The target is the toxin CcdB from Betaproteobacteria.

Target sequence: MARFEVYANPGKSKANAPYLVDVQSDFLDGLTIRVVVPLIRADSFPPGKLPADFTPSFEIAGVTCLMHPAFIASAPLNELGPSIGSLREHRDKITASLDRLLGGY

Starting minibinder sequence: MSEEFKRAVRYIARKAKEYGAEGLELAAKSLLEEYAKDPSWSERSLKFHLALLARVERRARERQ

In silico complex, binder last:
Amino acid sequence: MARFEVYANPGKSKANAPYLVDVQSDFLDGLTIRVVVPLIRADSFPPGKLPADFTPSFEIAGVTCLMHPAFIASAPLNELGPSIGSLREHRDKITASLDRLLGGY
Amino acid sequence: MSEEFKRAVRYIARKAKEYGAEGLELAAKSLLEEYAKDPSWSERSLKFHLALLARVERRARERQ
Repeated sequence: MARFEVYANPGKSKANAPYLVDVQSDFLDGLTIRVVVPLIRADSFPPGKLPADFTPSFEIAGVTCLMHPAFIASAPLNELGPSIGSLREHRDKITASLDRLLGGY
Repeated sequence: MSEEFKRAVRYIARKAKEYGAEGLELAAKSLLEEYAKDPSWSERSLKFHLALLARVERRARERQ
């Protein structure tokens, strides 16, 4: 398990949010939980006029998804599906979104 | 129960605005709009947002 890894979402919301991205710090990799953010299908997301740098878009397995940091949560390992890839190459966009959520001015 | 969730999220949005925590305010408003899709997940996100508000409040006190 690593930061920026993408898991299939086996949960009840998988129709609208098929994937979860791992945003937990790598030095916490021994834990039985992960901090994740849902990747919500762009065609399922109501137009909310949110800034693009707050809800960045990614292509995951041919699906355009939005990372929506408002739904950041911890999840036990048994609530994560299999790893299907990584968004590490996009780490700057992901961290900018999280900084906006966490950074408070 | 649903009304209690909405009340808590509106509280977070109001306090985030008061403290100038624009990202947390935006997140709370988004959480309110999406609650009905997955109530179990939304409740977990609320706990995270409450923890964020507590951090924002602590930092505001340290700067005052």

All structures and binding effects described here are computed, and none has been measured.

The first variant carries R44H, which replaces an arginine in the binder's third helix that forms a salt bridge with target Glu79. All told, it is predicted to bind far more weakly than the starting design, which remains the baseline. Its pose is too uncertain to assign contacts. Histidine is shorter and mostly uncharged, so it probably cannot maintain the charge pair.

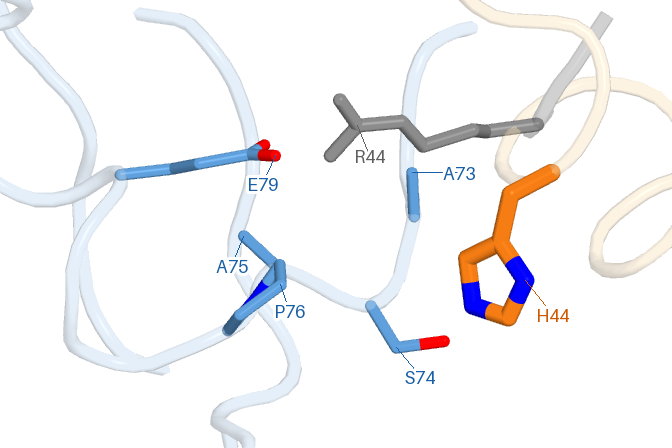
R44H laid onto the earlier design's pose, with the old side chain gray, the new one orange, and target Ala73 to Pro76 and Glu79 blue. Throughout, dashed lines are the polar contacts of just the one model drawn; only those that persist from model to model count as bonds in the text.

E34D shortens a binder loop residue, Glu34, that rests against target Phe71. Once this mutation is made, the binder is expected to hold the target more loosely. No reliable complex emerges. Aspartate keeps the charge but loses a methylene, which may put the carboxylate in a less comfortable position beside the aromatic ring.

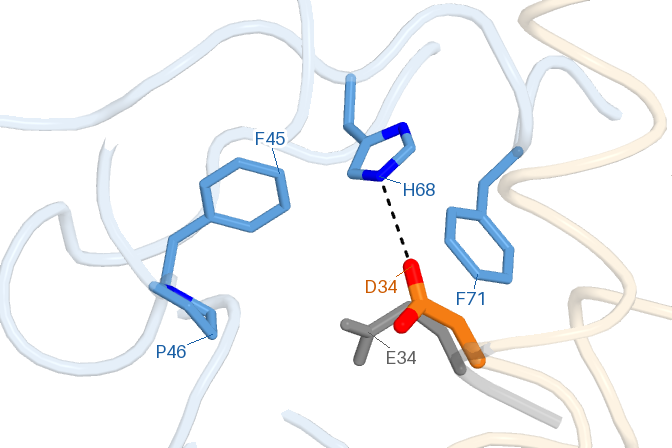
E34D with target Phe45, Pro46, His68 and Phe71.

F48L changes Phe48, in the binder's third helix, which lies against target Val35 and Ile72. The mutation leaves predicted affinity about unchanged and is not carried forward. Leucine keeps the contact with target Ile72 and trades Val35 for Ala73, suggesting that a sizeable aliphatic side chain can stand in for the ring on this nonpolar surface.

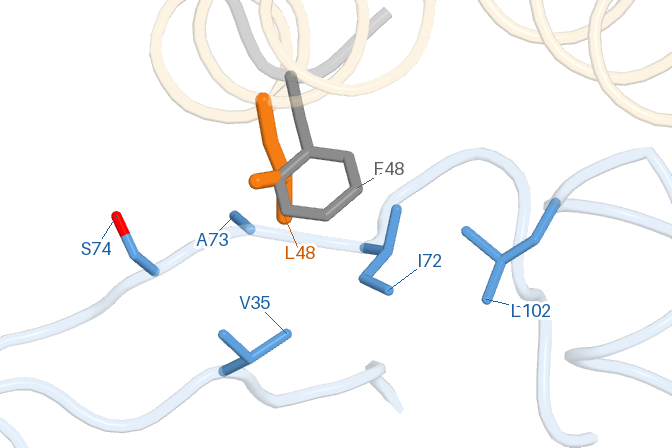
F48L with target Val35, Ile72, Ala73, Ser74 and Leu102.

F48A and H49F alter neighbours in the third helix. Binder Phe48 contacts target Val35 and Ile72, while binder His49 touches target Ala70 and hydrogen-bonds to its backbone. With both mutations, the modelled binder appears to bind less tightly. Neither new side chain can be placed with confidence. Lost nonpolar bulk, a lost hydrogen bond or both could be responsible.

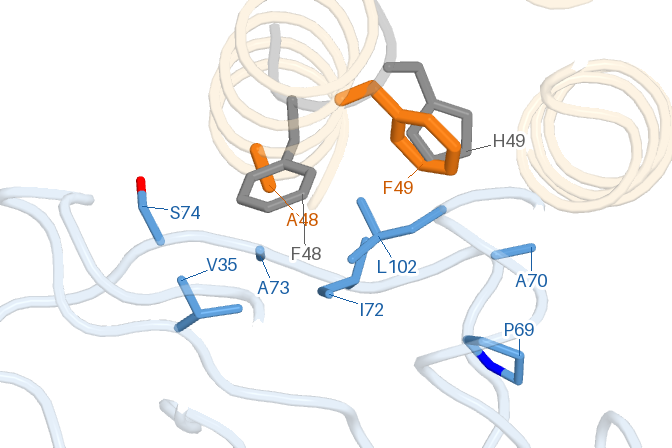
F48A and H49F with target residues including Val35, Ala70 and Ile72.

A27L enlarges Ala27, in the binder's second helix, whose methyl group meets target Ala70. In the prediction, this variant looks like a worse binder than the baseline. Leucine reaches target Phe54, Pro69 and Leu101 as well as Ala70, and binder Ser30 and Arg59 pick up target Leu50 and Tyr105, respectively. Binder His49, however, loses its packing against target Ala70. The added bulk may shift how the helices sit, at a cost that the new contacts do not repay.

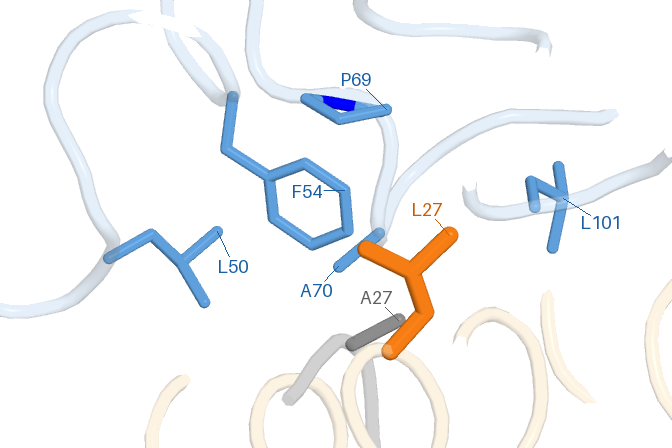
A27L with target Leu50, Phe54, Pro69, Ala70 and Leu101.

W41V replaces Trp41, in the binder's third helix, which nestles among target Leu20, Val36, Pro38, Phe71, Ala73 and Ala75 and hydrogen-bonds to the Phe71 backbone. In essence, W41V pushes predicted binding downward. The variant has no well-defined pose. Valine is nonpolar, but it is probably too small to fill this pocket, and its side chain cannot donate a hydrogen bond.

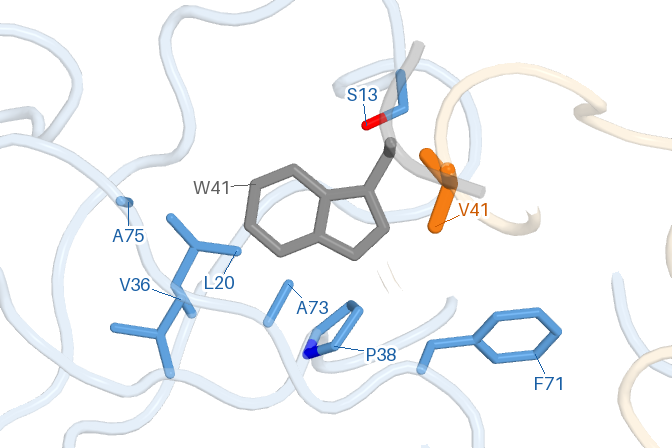
W41V with target residues including Leu20, Val36, Pro38 and Phe71.

A27Q puts glutamine where binder Ala27 touches target Ala70. All told, the variant is computed to bind more weakly. Its contacts cannot be assigned reliably. Since nonpolar leucine and polar glutamine both fare worse than alanine, size is a likelier constraint here than polarity.

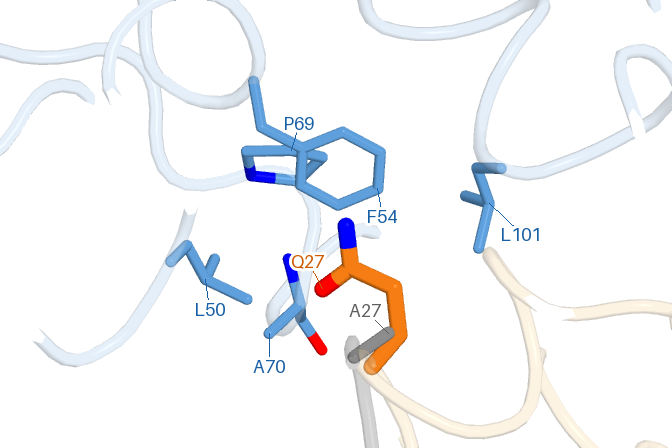
A27Q with target Leu50, Phe54, Pro69, Ala70 and Leu101.

W41E substitutes glutamate for binder Trp41 in the pocket around target Leu20, Val36, Pro38 and Phe71. Once it is introduced, the binder is predicted to bind far more loosely. No dependable pose is found. Like valine, glutamate gives up the broad ring and its hydrogen bond donor, but it also brings a charge to a nonpolar site, which may explain the larger penalty.

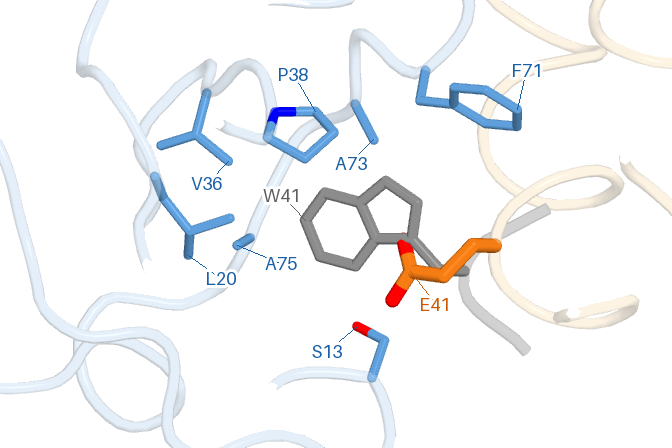
W41E with target residues including Leu20, Val36, Pro38 and Phe71.

L26M and S45W come together in the next variant. Leu26, in the binder's second helix, contacts target Leu50, Pro51 and Phe54. Ser45, in its third, touches target Phe71 and hydrogen-bonds to the backbone of Phe71 and Ile72. The effect of the pair is a large drop in predicted affinity. The binding geometry is unresolved. Tryptophan plausibly has no room so near the target backbone, although this variant does not separate the two mutations.

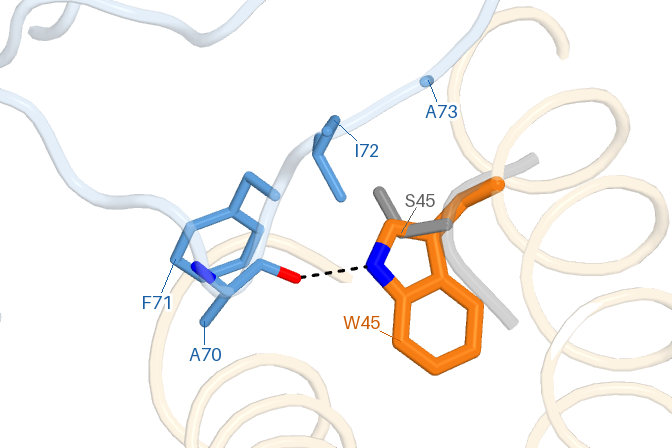
S45W with target Ala70, Phe71, Ile72 and Ala73.

L26F and D38H replace binder Leu26, which lies on target Leu50, Pro51 and Phe54, and binder Asp38, a loop residue that touches and hydrogen-bonds to target Ser13. With these mutations, the modelled binder appears to bind much less tightly. It cannot be positioned reliably on the target. A rigid ring may fit the leucine's site poorly, or histidine may disrupt the loop's hydrogen bond, and neither effect is isolated.

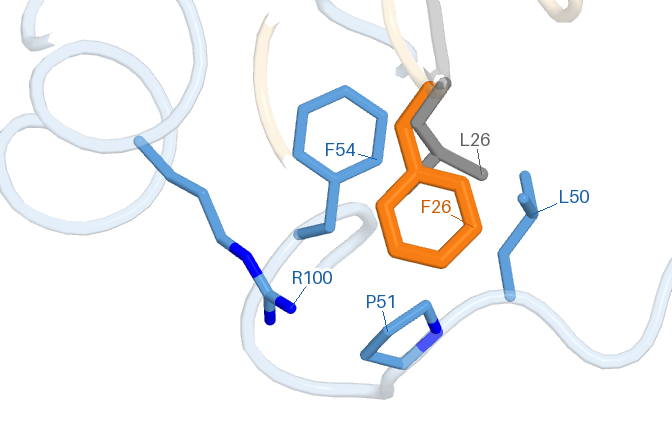
L26F laid onto the earlier design's pose, with target Leu50, Pro51, Phe54 and Arg100.

S45A removes the hydroxyl of binder Ser45, which hydrogen-bonds to the backbone of target Phe71 and Ile72. Computationally, the variant looks like a better binder than the baseline, and it takes over that role. Alanine still touches target Phe71, and binder Glu34 gains a contact with target Phe45. A buried hydroxyl must give up its surrounding water, and the serine's hydrogen bonds may not have covered that cost.

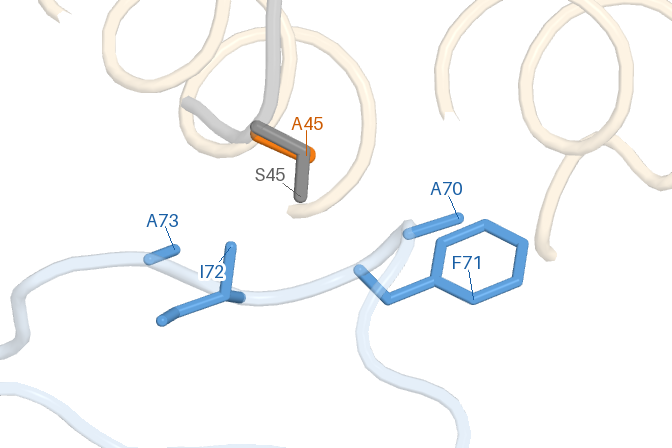
S45A with target Ala70, Phe71, Ile72 and Ala73.

F48D replaces binder Phe48, which in the new baseline contacts target Phe27, Leu28, Val35, Ile72 and Ala73. In short, F48D pushes predicted binding sharply downward. No trustworthy pose results. Given that leucine was tolerated, the likely problem is a small, charged side chain facing a hydrophobic patch, more than the loss of aromaticity.

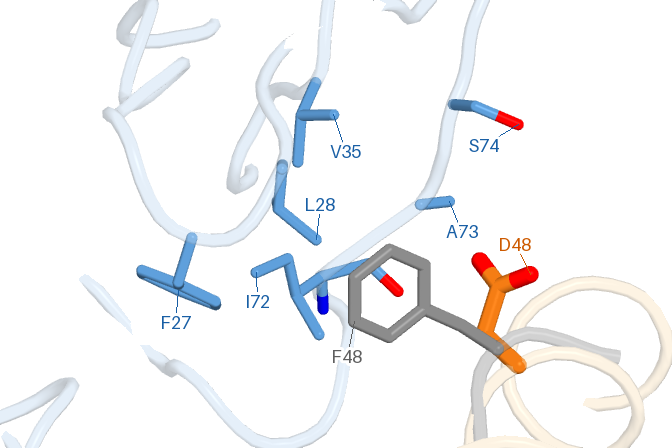
F48D with target Phe27, Leu28, Val35 and Ile72 to Ser74.

V56T swaps a methyl for a hydroxyl on Val56, in the binder's third helix, which leans on target Tyr105. Overall, the variant is predicted to bind more weakly. Threonine makes no persistent target contact, although binder Gly23 gains a backbone-to-backbone hydrogen bond with target Arg100. Because valine and threonine are similar in shape, the result suggests that nonpolar character matters here.

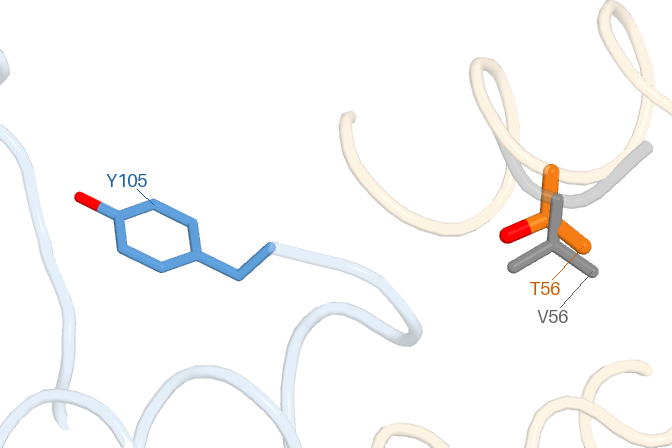
V56T with target Tyr105.

L26M is next paired with E34S. In the baseline, binder Leu26 touches target Leu50, and binder Glu34 touches target Phe45 and Phe71. Once both mutations are made, the binder is expected to bind more tightly, and this variant becomes the baseline. Methionine spans target Leu50, Pro51 and Phe54, while serine keeps only Phe71. The flexible methionine may follow that surface better, and serine removes a charge from beside aromatic rings, so either could contribute. The result also points toward S45W as the main liability in the earlier pairing with L26M.

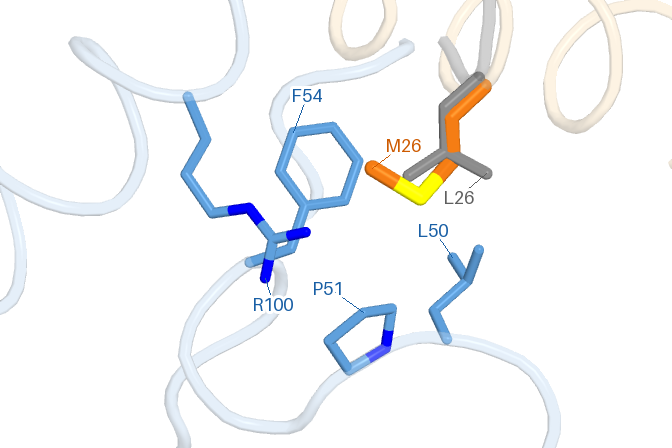
L26M with target Leu50, Pro51, Phe54 and Arg100.

R44L and R63K both fall in the third helix. Binder Arg44 lies against target Ala73 and forms the salt bridge with Glu79, whereas binder Arg63 only grazes target Tyr105. Together, the mutations lower computed affinity greatly. Leucine makes just glancing contact with target Ala73, Ser74 and Glu79, lysine hydrogen-bonds to the target Tyr105 backbone, and binder Met26 loses target Pro51. The missing salt bridge is the likeliest cause, in line with R44H, though a contribution from R63K cannot be excluded.

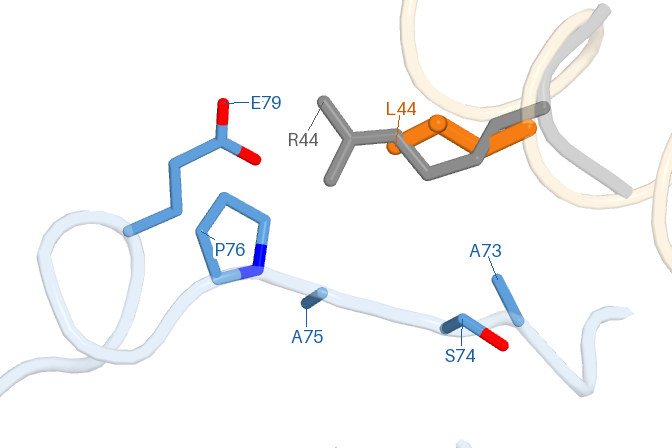
R44L with target Ala73 to Pro76 and Glu79.

A36V and K37M lie in the loop before the third helix. Binder Ala36 has no lasting target contact, and binder Lys37 hydrogen-bonds to the backbone of target Ser44. With this pair, the modelled binder appears to bind more tightly, and both mutations join the baseline. The new valine contacts target Ile40, Pro46 and Phe71, and its backbone hydrogen-bonds to target Asn16. The methionine lies against target Ser13, Ala17, Pro38 and Phe71. Binder Asp38 moves its packing from target Ser13 to Lys12 and bonds to Ser13 through its own backbone, while binder Ser30 gains target Leu50. The two nonpolar side chains probably help seat the loop around target Phe71.

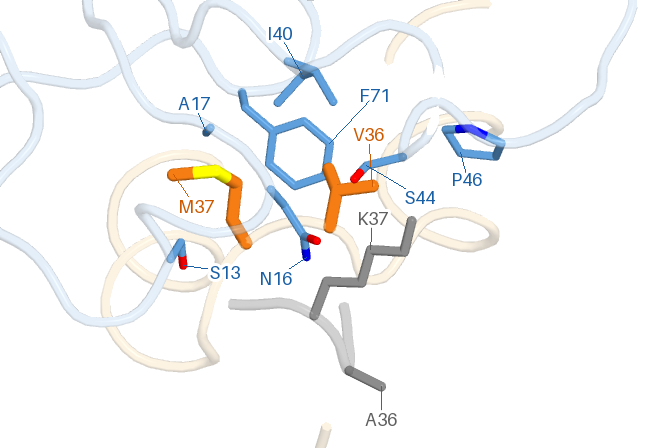
K37M and A36V, with the old binder laid onto the new pose, beside target residues including Ser13, Asn16, Ile40 and Phe71.

L52I moves the side-chain branch of Leu52, in the binder's third helix, which meets target Leu101 and Leu102. The variant is predicted to be a better binder than the baseline and replaces it. Isoleucine touches the same leucines. Elsewhere, binder Met26 gains target Arg100 and binder Phe48 gains target Ser74, while binder Ser30 loses target Leu50 and His68 and binder Arg59 loses target Tyr105. A subtle change in fit is possible, but these contacts do not clearly explain the gain.

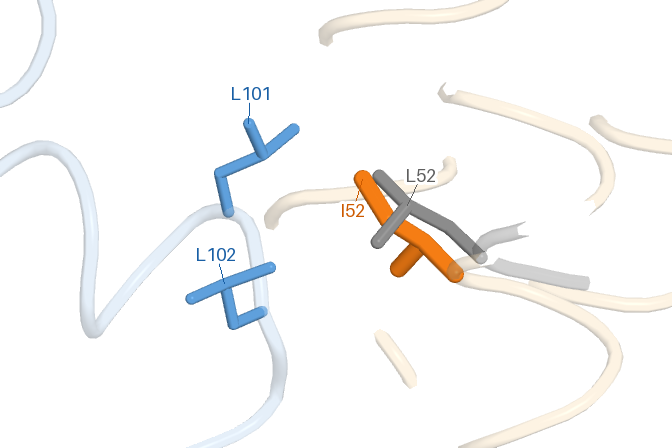
L52I with target Leu101 and Leu102.

R55F replaces Arg55, in the binder's third helix, which hydrogen-bonds to the backbone of target Leu102. In essence, R55F pushes computed binding downward. Phenylalanine rests on target Tyr105 instead, and binder Met26 loses target Arg100. The aromatic contact seems not to compensate for a hydrogen bond at the end of a target helix, where exposed carbonyls generally suit a positive donor.

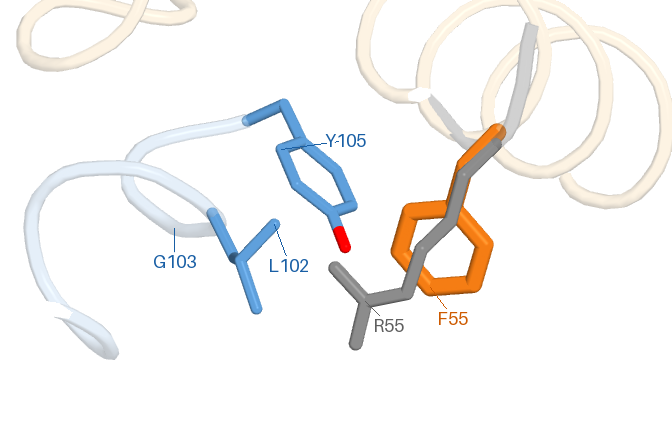
R55F with target Leu102, Gly103 and Tyr105.

V36A and S42M change the loop and the third helix, respectively. Binder Val36 contacts target Ile40 and Phe71 and bonds through its backbone to Asn16, while binder Ser42 only brushes target Phe71. All told, the variant is predicted to bind more weakly. Both new residues touch target Phe71, but the Ile40 and Asn16 interactions disappear. Binder Ser34 and Trp41 also lose their packing against target Phe71, and binder Phe48 loses target Ser74. The smaller alanine may loosen the loop, or methionine may crowd its neighbours away from the ring.

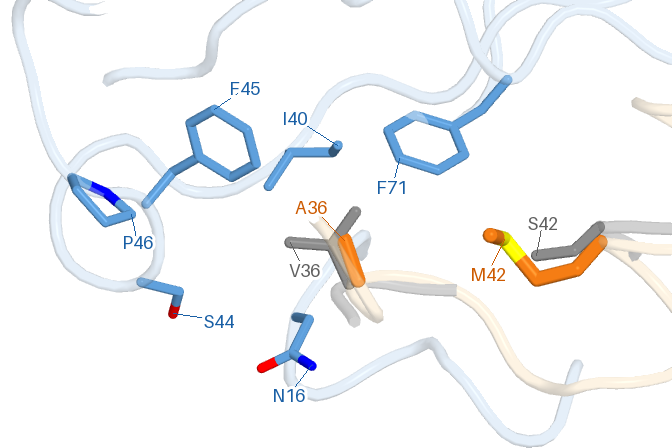
V36A and S42M with target residues including Asn16, Ile40 and Phe71.

The best design overall is the baseline reached with L52I. It carries L26M, E34S, A36V, K37M, S45A and L52I, has a confidently modelled interface, and is predicted to bind far better than the starting design.

Final sequence: MSEEFKRAVRYIARKAKEYGAEGLEMAAKSLLESYVMDPSWSERALKFHLAILARVERRARERQ

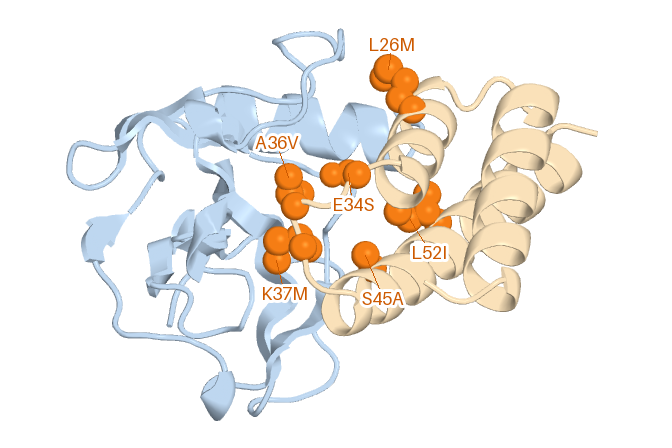
The whole final complex, with the target pale blue, the binder pale orange and the side chains that differ from the start as orange spheres.

The predictions favor a binder that surrounds target Phe71 and covers the nonpolar surface on either side. Binder Trp41 fills the adjoining pocket and bonds to the target backbone, while binder Leu31, Ser34, Val36, Met37 and Ala45 also contact Phe71. Binder position 48 calls for a large hydrophobic residue, phenylalanine or leucine, against target Ile72. Isoleucine is preferred to leucine at binder position 52, and valine to threonine at 56. Binder Met26 suits the patch of target Leu50, Pro51 and Phe54, although its predicted benefit, like those of the loop mutations, is seen only as part of a pair.

Around this core, the predictions favor keeping the polar anchors, above all the salt bridge from binder Arg44 to target Glu79, along with the hydrogen bond from binder Arg55 to the target Leu102 backbone. The final model also links binder His49 to the target Ala70 backbone, binder Asp38 to target Ser13 and binder Glu22 to target Arg100, though none of these is tested alone. The changes to avoid are acidic residues at binder positions 41 and 48, a smaller side chain at 41, aspartate at 34, and bulk at 27 and probably 45, where alanine gives the best predicted binding among the residues tried.